Edits to a nanobody designed against a peptidase C39 domain-containing protein

Target, a peptidase C39 domain-containing protein from Sphingomonadales (possibly a single domain of it): MKTIKQKEENDCGVACVAMLANASYDEARHAVYKMGRSKLTKTKDLHEALIKLGRKPLSARRKPFGKKALSDLDTDALVFAELKDGDNSKHWMVWDTKAKTLRDPYHTKYEHRLRGYVSVE

Starting nanobody: QVQLQESGGGLVQAGGSLRLSCAASGFTFSIYEMGWYRQAPGKEREFVAAIGSSGSTYYADSVKGRFTISRDNAKNTVYLQMNSLKPEDTAVYYCAAMNSRYGIYREYWGQGTQVTVSS

Predicted starting complex, target first:
Amino acid sequence: MKTIKQKEENDCGVACVAMLANASYDEARHAVYKMGRSKLTKTKDLHEALIKLGRKPLSARRKPFGKKALSDLDTDALVFAELKDGDNSKHWMVWDTKAKTLRDPYHTKYEHRLRGYVSVE
Amino acid sequence: QVQLQESGGGLVQAGGSLRLSCAASGFTFSIYEMGWYRQAPGKEREFVAAIGSSGSTYYADSVKGRFTISRDNAKNTVYLQMNSLKPEDTAVYYCAAMNSRYGIYREYWGQGTQVTVSS
């Protein structure tokens, strides 16, 4: 899996779907937005897009991390975070379990507060 | 101030061995996961090995059986023993520290040390 950067302000979720599904950015965008314009994506939108692209998200809702670290995950995952940027901006990333890497579609200097994940088989 | 300082890189012939060290300061070493990553020219940085705070180890398939990661919490140091080196192991090797437990994700990176394996 290679890191894919987001192309628009609100499409970090599209980049995450492309990474997880090994799909082109355009294929992922079509799966996430259908006929719509770029917008902030919900967990449901990304879950449905992954299924359309042949991956298997293991839940329709985010699970909290609780005491888990990213390295405790046995699968790839969608990771939901809030940035410590003063606005708690919402952000999607990918945990690549084979590479032991948190892949971020957006370059930022802000720390991430990890809020939840969806495991992807 | 967090610092990760790699050492032990150099030039070695194929089949040879090197031991990398990474001295850490400025954070609670014992609760961080430590890892080695490498980047060859024109390629993305790739995972090599990691060791958890509990001592669990993880390896990329390309190095499994040849490389061994270890840590010494008393010295705040992580090691990578590299045996049976191949030309494709040529890269800049980076030490990394990561903690994602209990909310805030943090990662720190060293400056890198060059490893060159000649055929």

The site includes the target's Lys67 to Asp74 stretch, which is partly helical, and two largely strand segments, Lys100 to Leu102 and Glu111 to Leu114. The binder's CDR3 loop reaches all three, Glu33 in CDR1 meets target Ser71, and Tyr58 in CDR2 joins framework residues Tyr37 and Phe47 around target Lys100. Numbering is sequential along each chain and follows no antibody scheme.

All structures and effects on binding here are computed, and none has been tested by experiment. Each variant is compared with the parent sequence, meaning the best design so far.

1. What happens when binder Arg106, in CDR3, is changed to Ser? Result: Predicted binding is essentially unchanged, and the parent sequence keeps Arg106. Arginine forms a salt bridge with target Glu111, whereas the short serine only grazes that residue. The salt bridge therefore seems to add little, as is common when charged groups can interact with water instead.

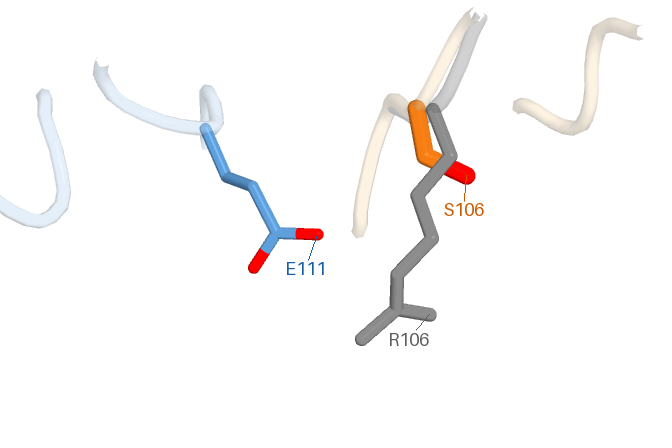
Arg106 to Ser beside target Glu111, with the old side chain in gray, the new one in orange and the target's residues in blue. Here and below, any dashes link polar atoms that lie close in one sampled model; the text goes by what most predictions agree on, which may be fewer bonds.

2. How does the binder fare with Glu33 to His, in CDR1? Result: The edit is predicted to be harmful and is dropped. Glutamate makes a hydrogen bond to target Ser71, while histidine cannot be placed reliably. Losing that bond may contribute, but without dependable new contacts the cause stays open.

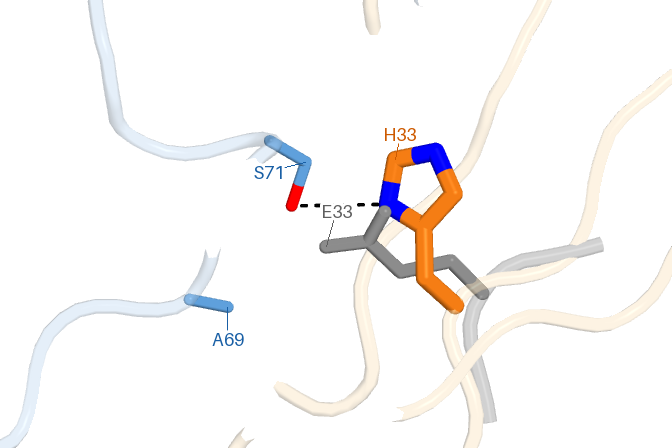
Glu33 to His, with target Ala69 and Ser71.

3. What is the effect of Tyr58 to Trp in the binder's CDR2? Result: Predicted binding is improved, and Trp58 enters the parent sequence. Tyrosine rests against target Lys100, and tryptophan keeps that contact while also reaching target Ser71. Its larger ring system probably covers more of the surface between these two parts of the site.

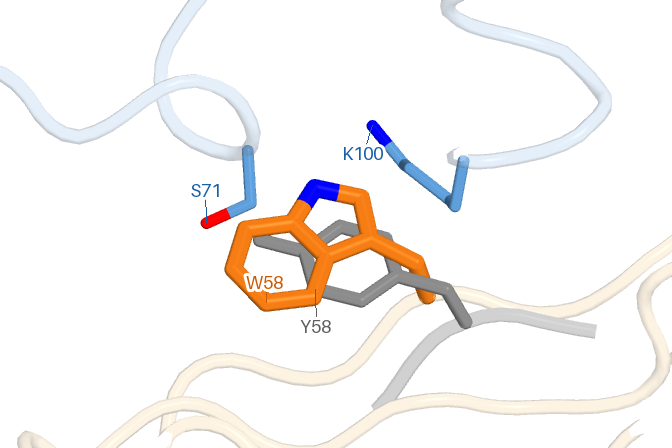
Tyr58 to Trp, with target Ser71 and Lys100.

4. What follows from changing binder Glu33 to Ile? Result: Predicted affinity falls sharply, so Glu33 stays. Isoleucine's side chain cannot reproduce the hydrogen bond to target Ser71, and its modeled position is uncertain. A side chain that branches close to the backbone may fit poorly here, although no contact establishes this.

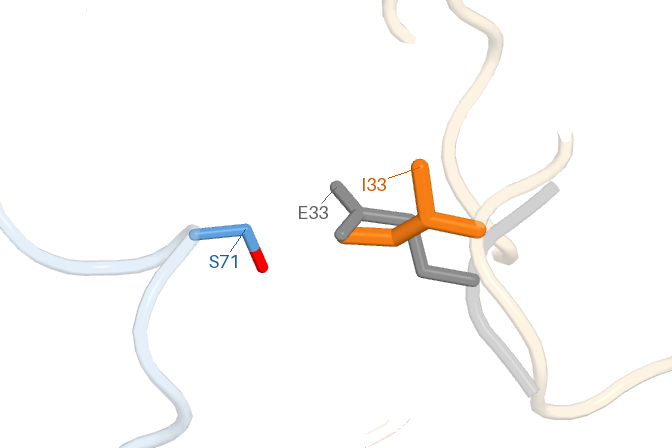
Glu33 to Ile, shown with target Ser71.

5. How does Ser100 to Asp, in the binder's CDR3, compare with the parent sequence? Result: Predicted binding is reduced, and Ser100 is retained. Both residues touch target Leu70 and hydrogen-bond to its backbone. Aspartate adds contacts with target Ala69 and Leu114, but binder Arg101 loses its hydrogen bond to the backbone of target Lys67. That loss, and the cost of placing a charge among nonpolar side chains, may outweigh the extra contact.

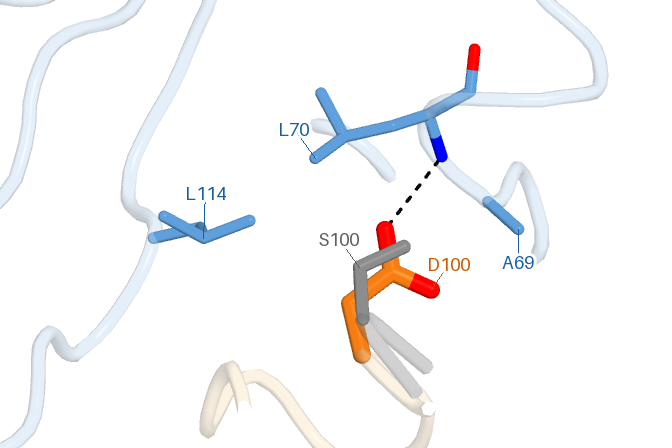
Ser100 to Asp, with target Ala69, Leu70 and Leu114.

6. What does changing binder Trp58 to Asn do? Result: This edit is predicted to be damaging and is not kept. Tryptophan lies against target Ser71 and Lys100, whereas asparagine makes no lasting contact with the target. It is probably too small to span the same space.

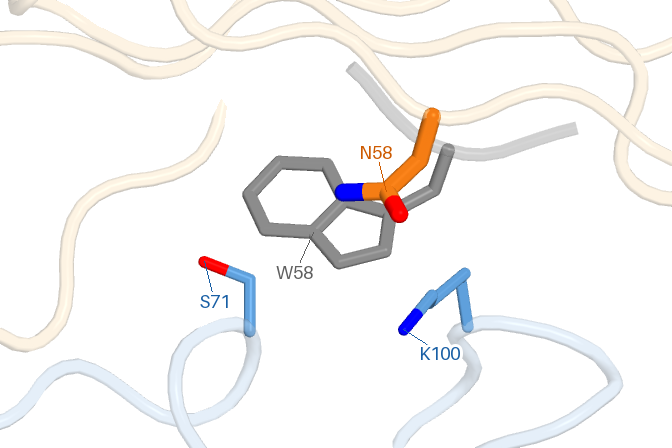
Trp58 to Asn, with target Ser71 and Lys100.

7. What happens when binder Glu33 is changed to Gln, its amide counterpart? Result: Predicted affinity falls, leaving the parent sequence as it is. Glutamine hydrogen-bonds to target Ser71 just as glutamate does, so the contacts do not explain the difference. Preserving that bond is evidently not enough to preserve predicted binding.

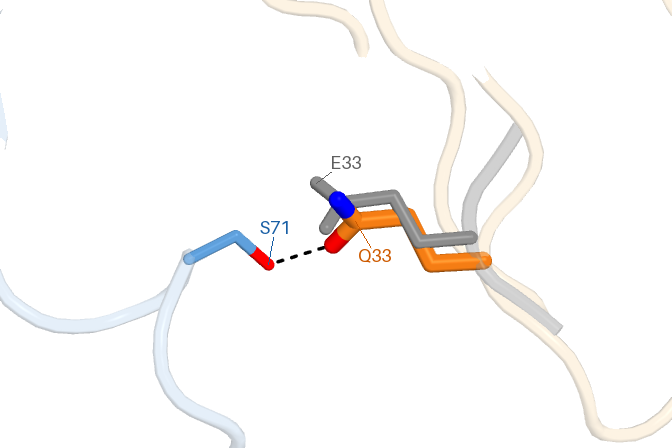
Glu33 to Gln, shown with target Ser71.

8. How does the binder respond to Tyr105 to Met, in CDR3? Result: Predicted binding is greatly reduced, and Tyr105 stays. Either residue sits against target Leu70, Leu102 and Leu114 and forms a backbone-to-backbone hydrogen bond with target His112. Since the partners are the same, they cannot account for the loss. A broad, rigid ring may fill this leucine patch better than a thin, flexible chain.

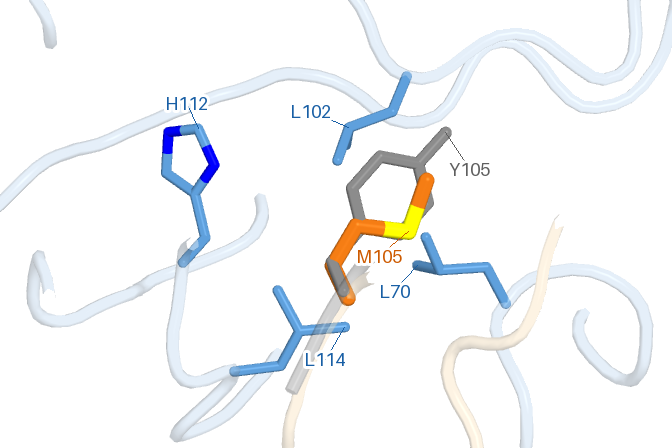
Tyr105 to Met, with target Leu70, Leu102, His112 and Leu114.

9. What comes of changing binder Arg106 to Asn? Result: The edit is predicted to be tolerated, with no clear gain, so Arg106 remains. Arginine pairs with target Glu111 but also lies near the positive charge of target Lys84. Neutral asparagine hydrogen-bonds to Glu111 instead. Giving up both an attraction and a repulsion may leave the balance about even.

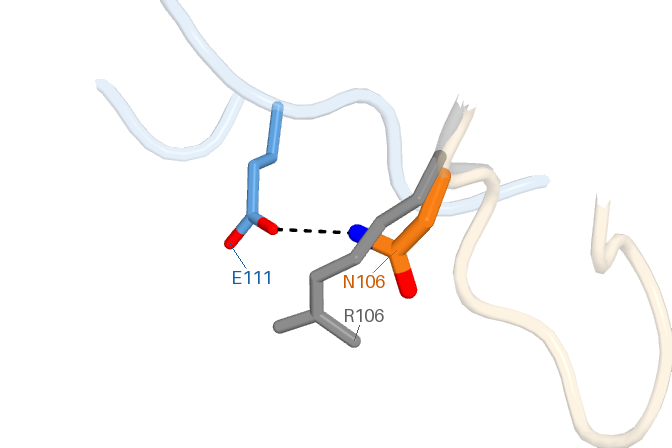
Arg106 to Asn, shown with target Glu111.

10. What is the effect of Ser56 to Arg in the binder's CDR2? Result: Predicted affinity rises, and Arg56 is carried forward. Serine has no consistent contact with the target, while the longer arginine just reaches target Asp72 and Asp74. With so little direct contact, attraction between its positive charge and this acidic pair is the likely benefit.

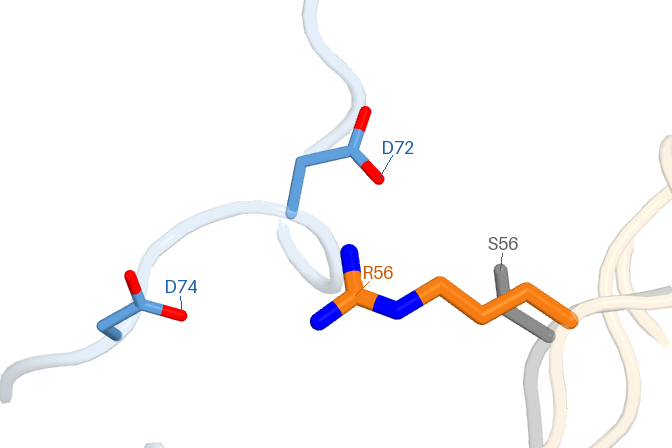
Ser56 to Arg, with target Asp72 and Asp74.

11. With Arg56 in place, what happens if binder Trp58 returns to Tyr? Result: The reversal is predicted to be harmful, so Trp58 stays. Tyrosine still leans on target Lys100, but it trades packing against target Ser71 for a hydrogen bond to that residue's backbone. Binder Glu33 also ends up near the like-charged target Asp72. Both the smaller ring and this repulsion could contribute.

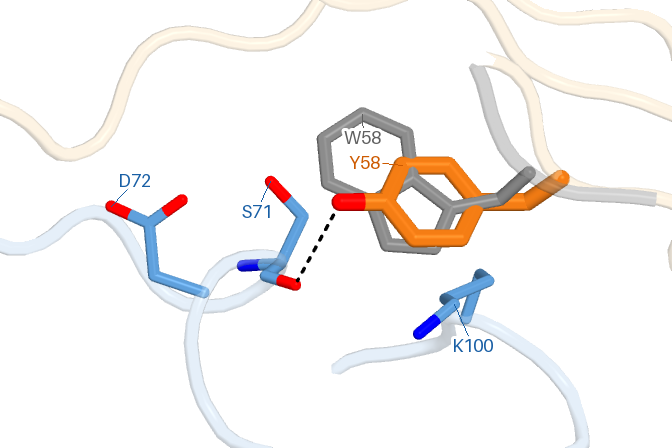
Trp58 to Tyr, with target Ser71, Asp72 and Lys100.

12. How does the binder fare with Trp58 to Lys? Result: Predicted affinity falls steeply, and the variant is set aside. Lysine hydrogen-bonds to the backbone of target Ser71, but the ring's packing is gone and a positive charge now sits close to target Lys100. Repulsion added to lost packing would explain a heavier penalty than with asparagine or tyrosine.

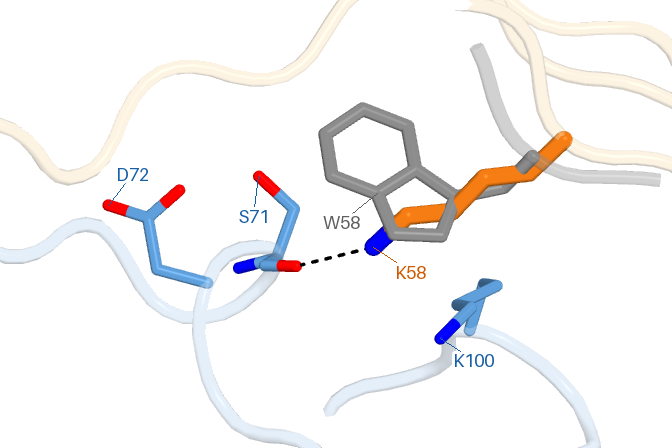
Trp58 to Lys, with target Ser71, Asp72 and Lys100.

13. What does changing binder Glu33 to Met do? Result: It is predicted to be harmless but offers no advantage, and Glu33 is retained. The hydrogen bond to target Ser71 gives way to glancing contacts with target Ser71 and Lys100. That bond thus appears dispensable, at least in this parent sequence. The contacts leave unexplained why methionine is accepted when glutamine, tried before Arg56 was present, is not.

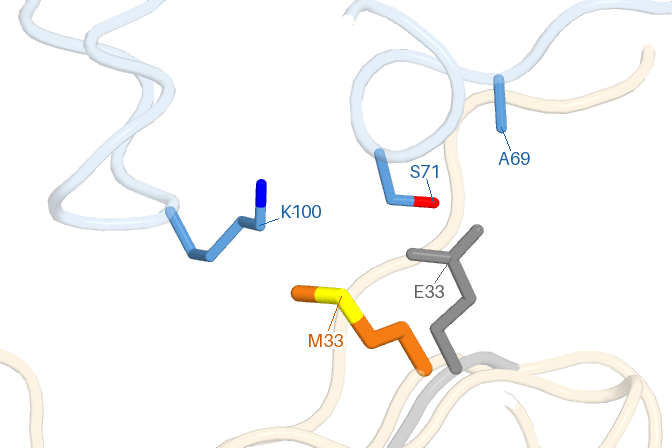
Glu33 to Met, with target Ala69, Ser71 and Lys100.

14. What follows from changing binder Trp58 to Glu? Result: Predicted binding is reduced, and the parent sequence keeps Trp58. Glutamate forms a salt bridge with target Lys100 in place of the ring's packing against target Ser71 and Lys100. A complementary charge costs less than lysine's like charge, but it apparently cannot replace a broad aromatic surface.

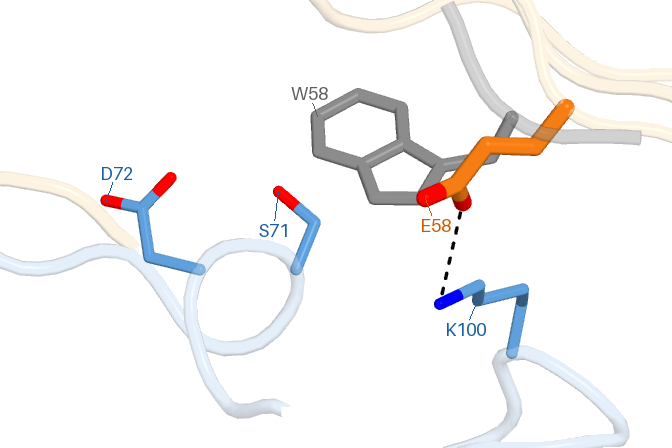
Trp58 to Glu, with target Ser71, Asp72 and Lys100.

15. What happens when binder Arg106 is changed to Gly? Result: The edit is predicted to be severely damaging and is discarded. Arginine's salt bridge to target Glu111 is lost, and the model gives glycine no dependable position. Serine and asparagine give up that bridge without penalty, so a likelier cause is that glycine's flexibility unsettles CDR3 next to binder Tyr105.

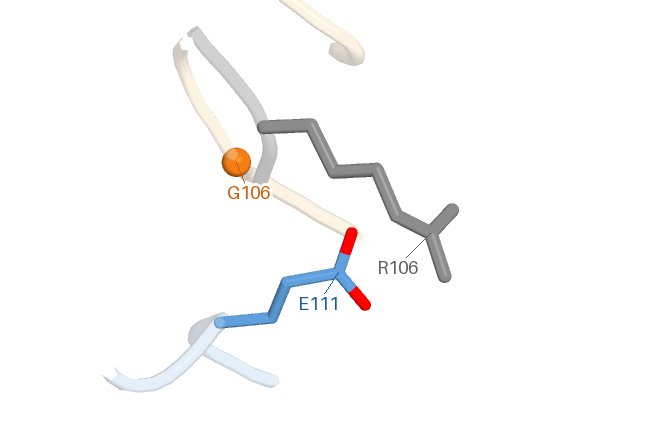
Arg106 to Gly, shown with target Glu111.

16. How does Met98 to Arg, in the binder's CDR3, compare with the parent sequence? Result: It is predicted to be advantageous, and Arg98 is adopted. Methionine only brushes target Trp95, whereas arginine lies against that ring and hydrogen-bonds to the backbone of target Lys100. Elsewhere, binder Tyr37 gains packing against target Lys100, and binder Trp58 gains contact with target Asp72 and a hydrogen bond to the backbone of target Ser71. In exchange, binder Gly103 loses its backbone hydrogen bond with target Leu114, and binder Tyr105 its packing against target Leu70. The gains seem to outweigh these losses.

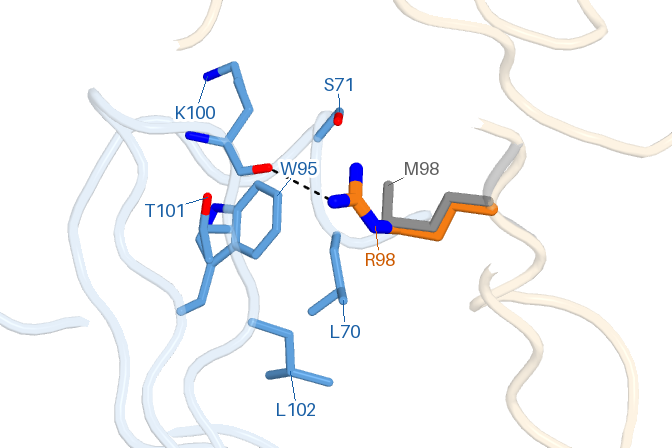
Met98 to Arg, with target residues including Trp95, Lys100 and Leu102.

17. What is the effect of changing binder Arg106 to Phe? Result: Predicted binding is strongly reduced, so Arg106 stays. Phenylalanine cannot form the salt bridge to target Glu111, and its placement is too uncertain to reveal new contacts. Given that serine and asparagine are tolerated, a bulky nonpolar ring may be a poor match for these charged surroundings.

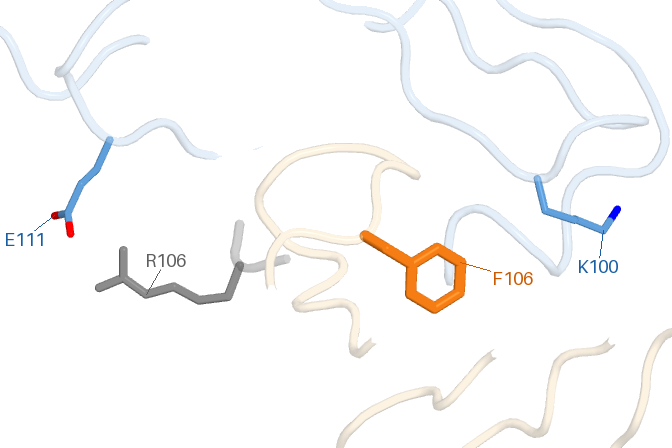
Arg106 to Phe, with the variant laid onto the parent sequence's pose and target Lys100 and Glu111 drawn.

The best design overall combines Tyr58 to Trp, Ser56 to Arg and Met98 to Arg. Its predicted binding is greatly improved over the start, and its interface is modeled with confidence.

Final nanobody: QVQLQESGGGLVQAGGSLRLSCAASGFTFSIYEMGWYRQAPGKEREFVAAIGSSGRTWYADSVKGRFTISRDNAKNTVYLQMNSLKPEDTAVYYCAARNSRYGIYREYWGQGTQVTVSS

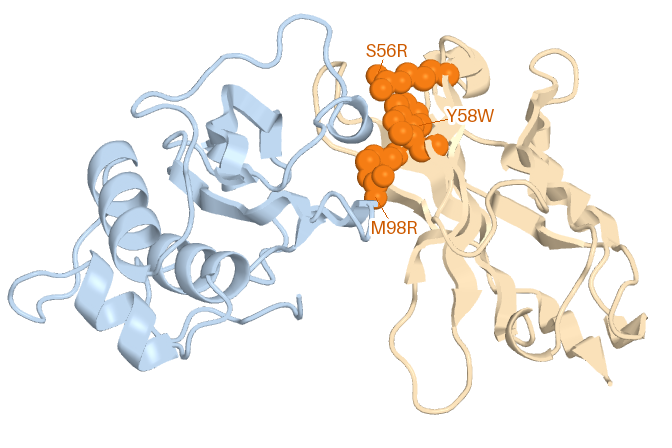
The whole final complex, with the target in pale blue, the binder in pale orange and the side chains that differ from the start as orange spheres.

For this target, the predictions favor large aromatic side chains at two binder positions: Trp58 across target Ser71 and Lys100, and Tyr105 against target Leu102 and Leu114. They also favor arginine at binder position 56, which forms a salt bridge with target Asp72 in the final model, and at position 98, which reaches target Trp95 and the backbone of target Lys100.

Among the binder's other positions, small, neutral Ser100 is preferred to aspartate beside target Leu70. Position 33 accepts glutamate or methionine, while histidine, glutamine and especially isoleucine lower predicted affinity. Position 106 accepts the polar arginine, serine or asparagine, but fares badly with glycine or phenylalanine. The predictions also argue against methionine at position 105 and against smaller side chains at position 58, above all lysine, whose charge matches that of the neighboring target Lys100.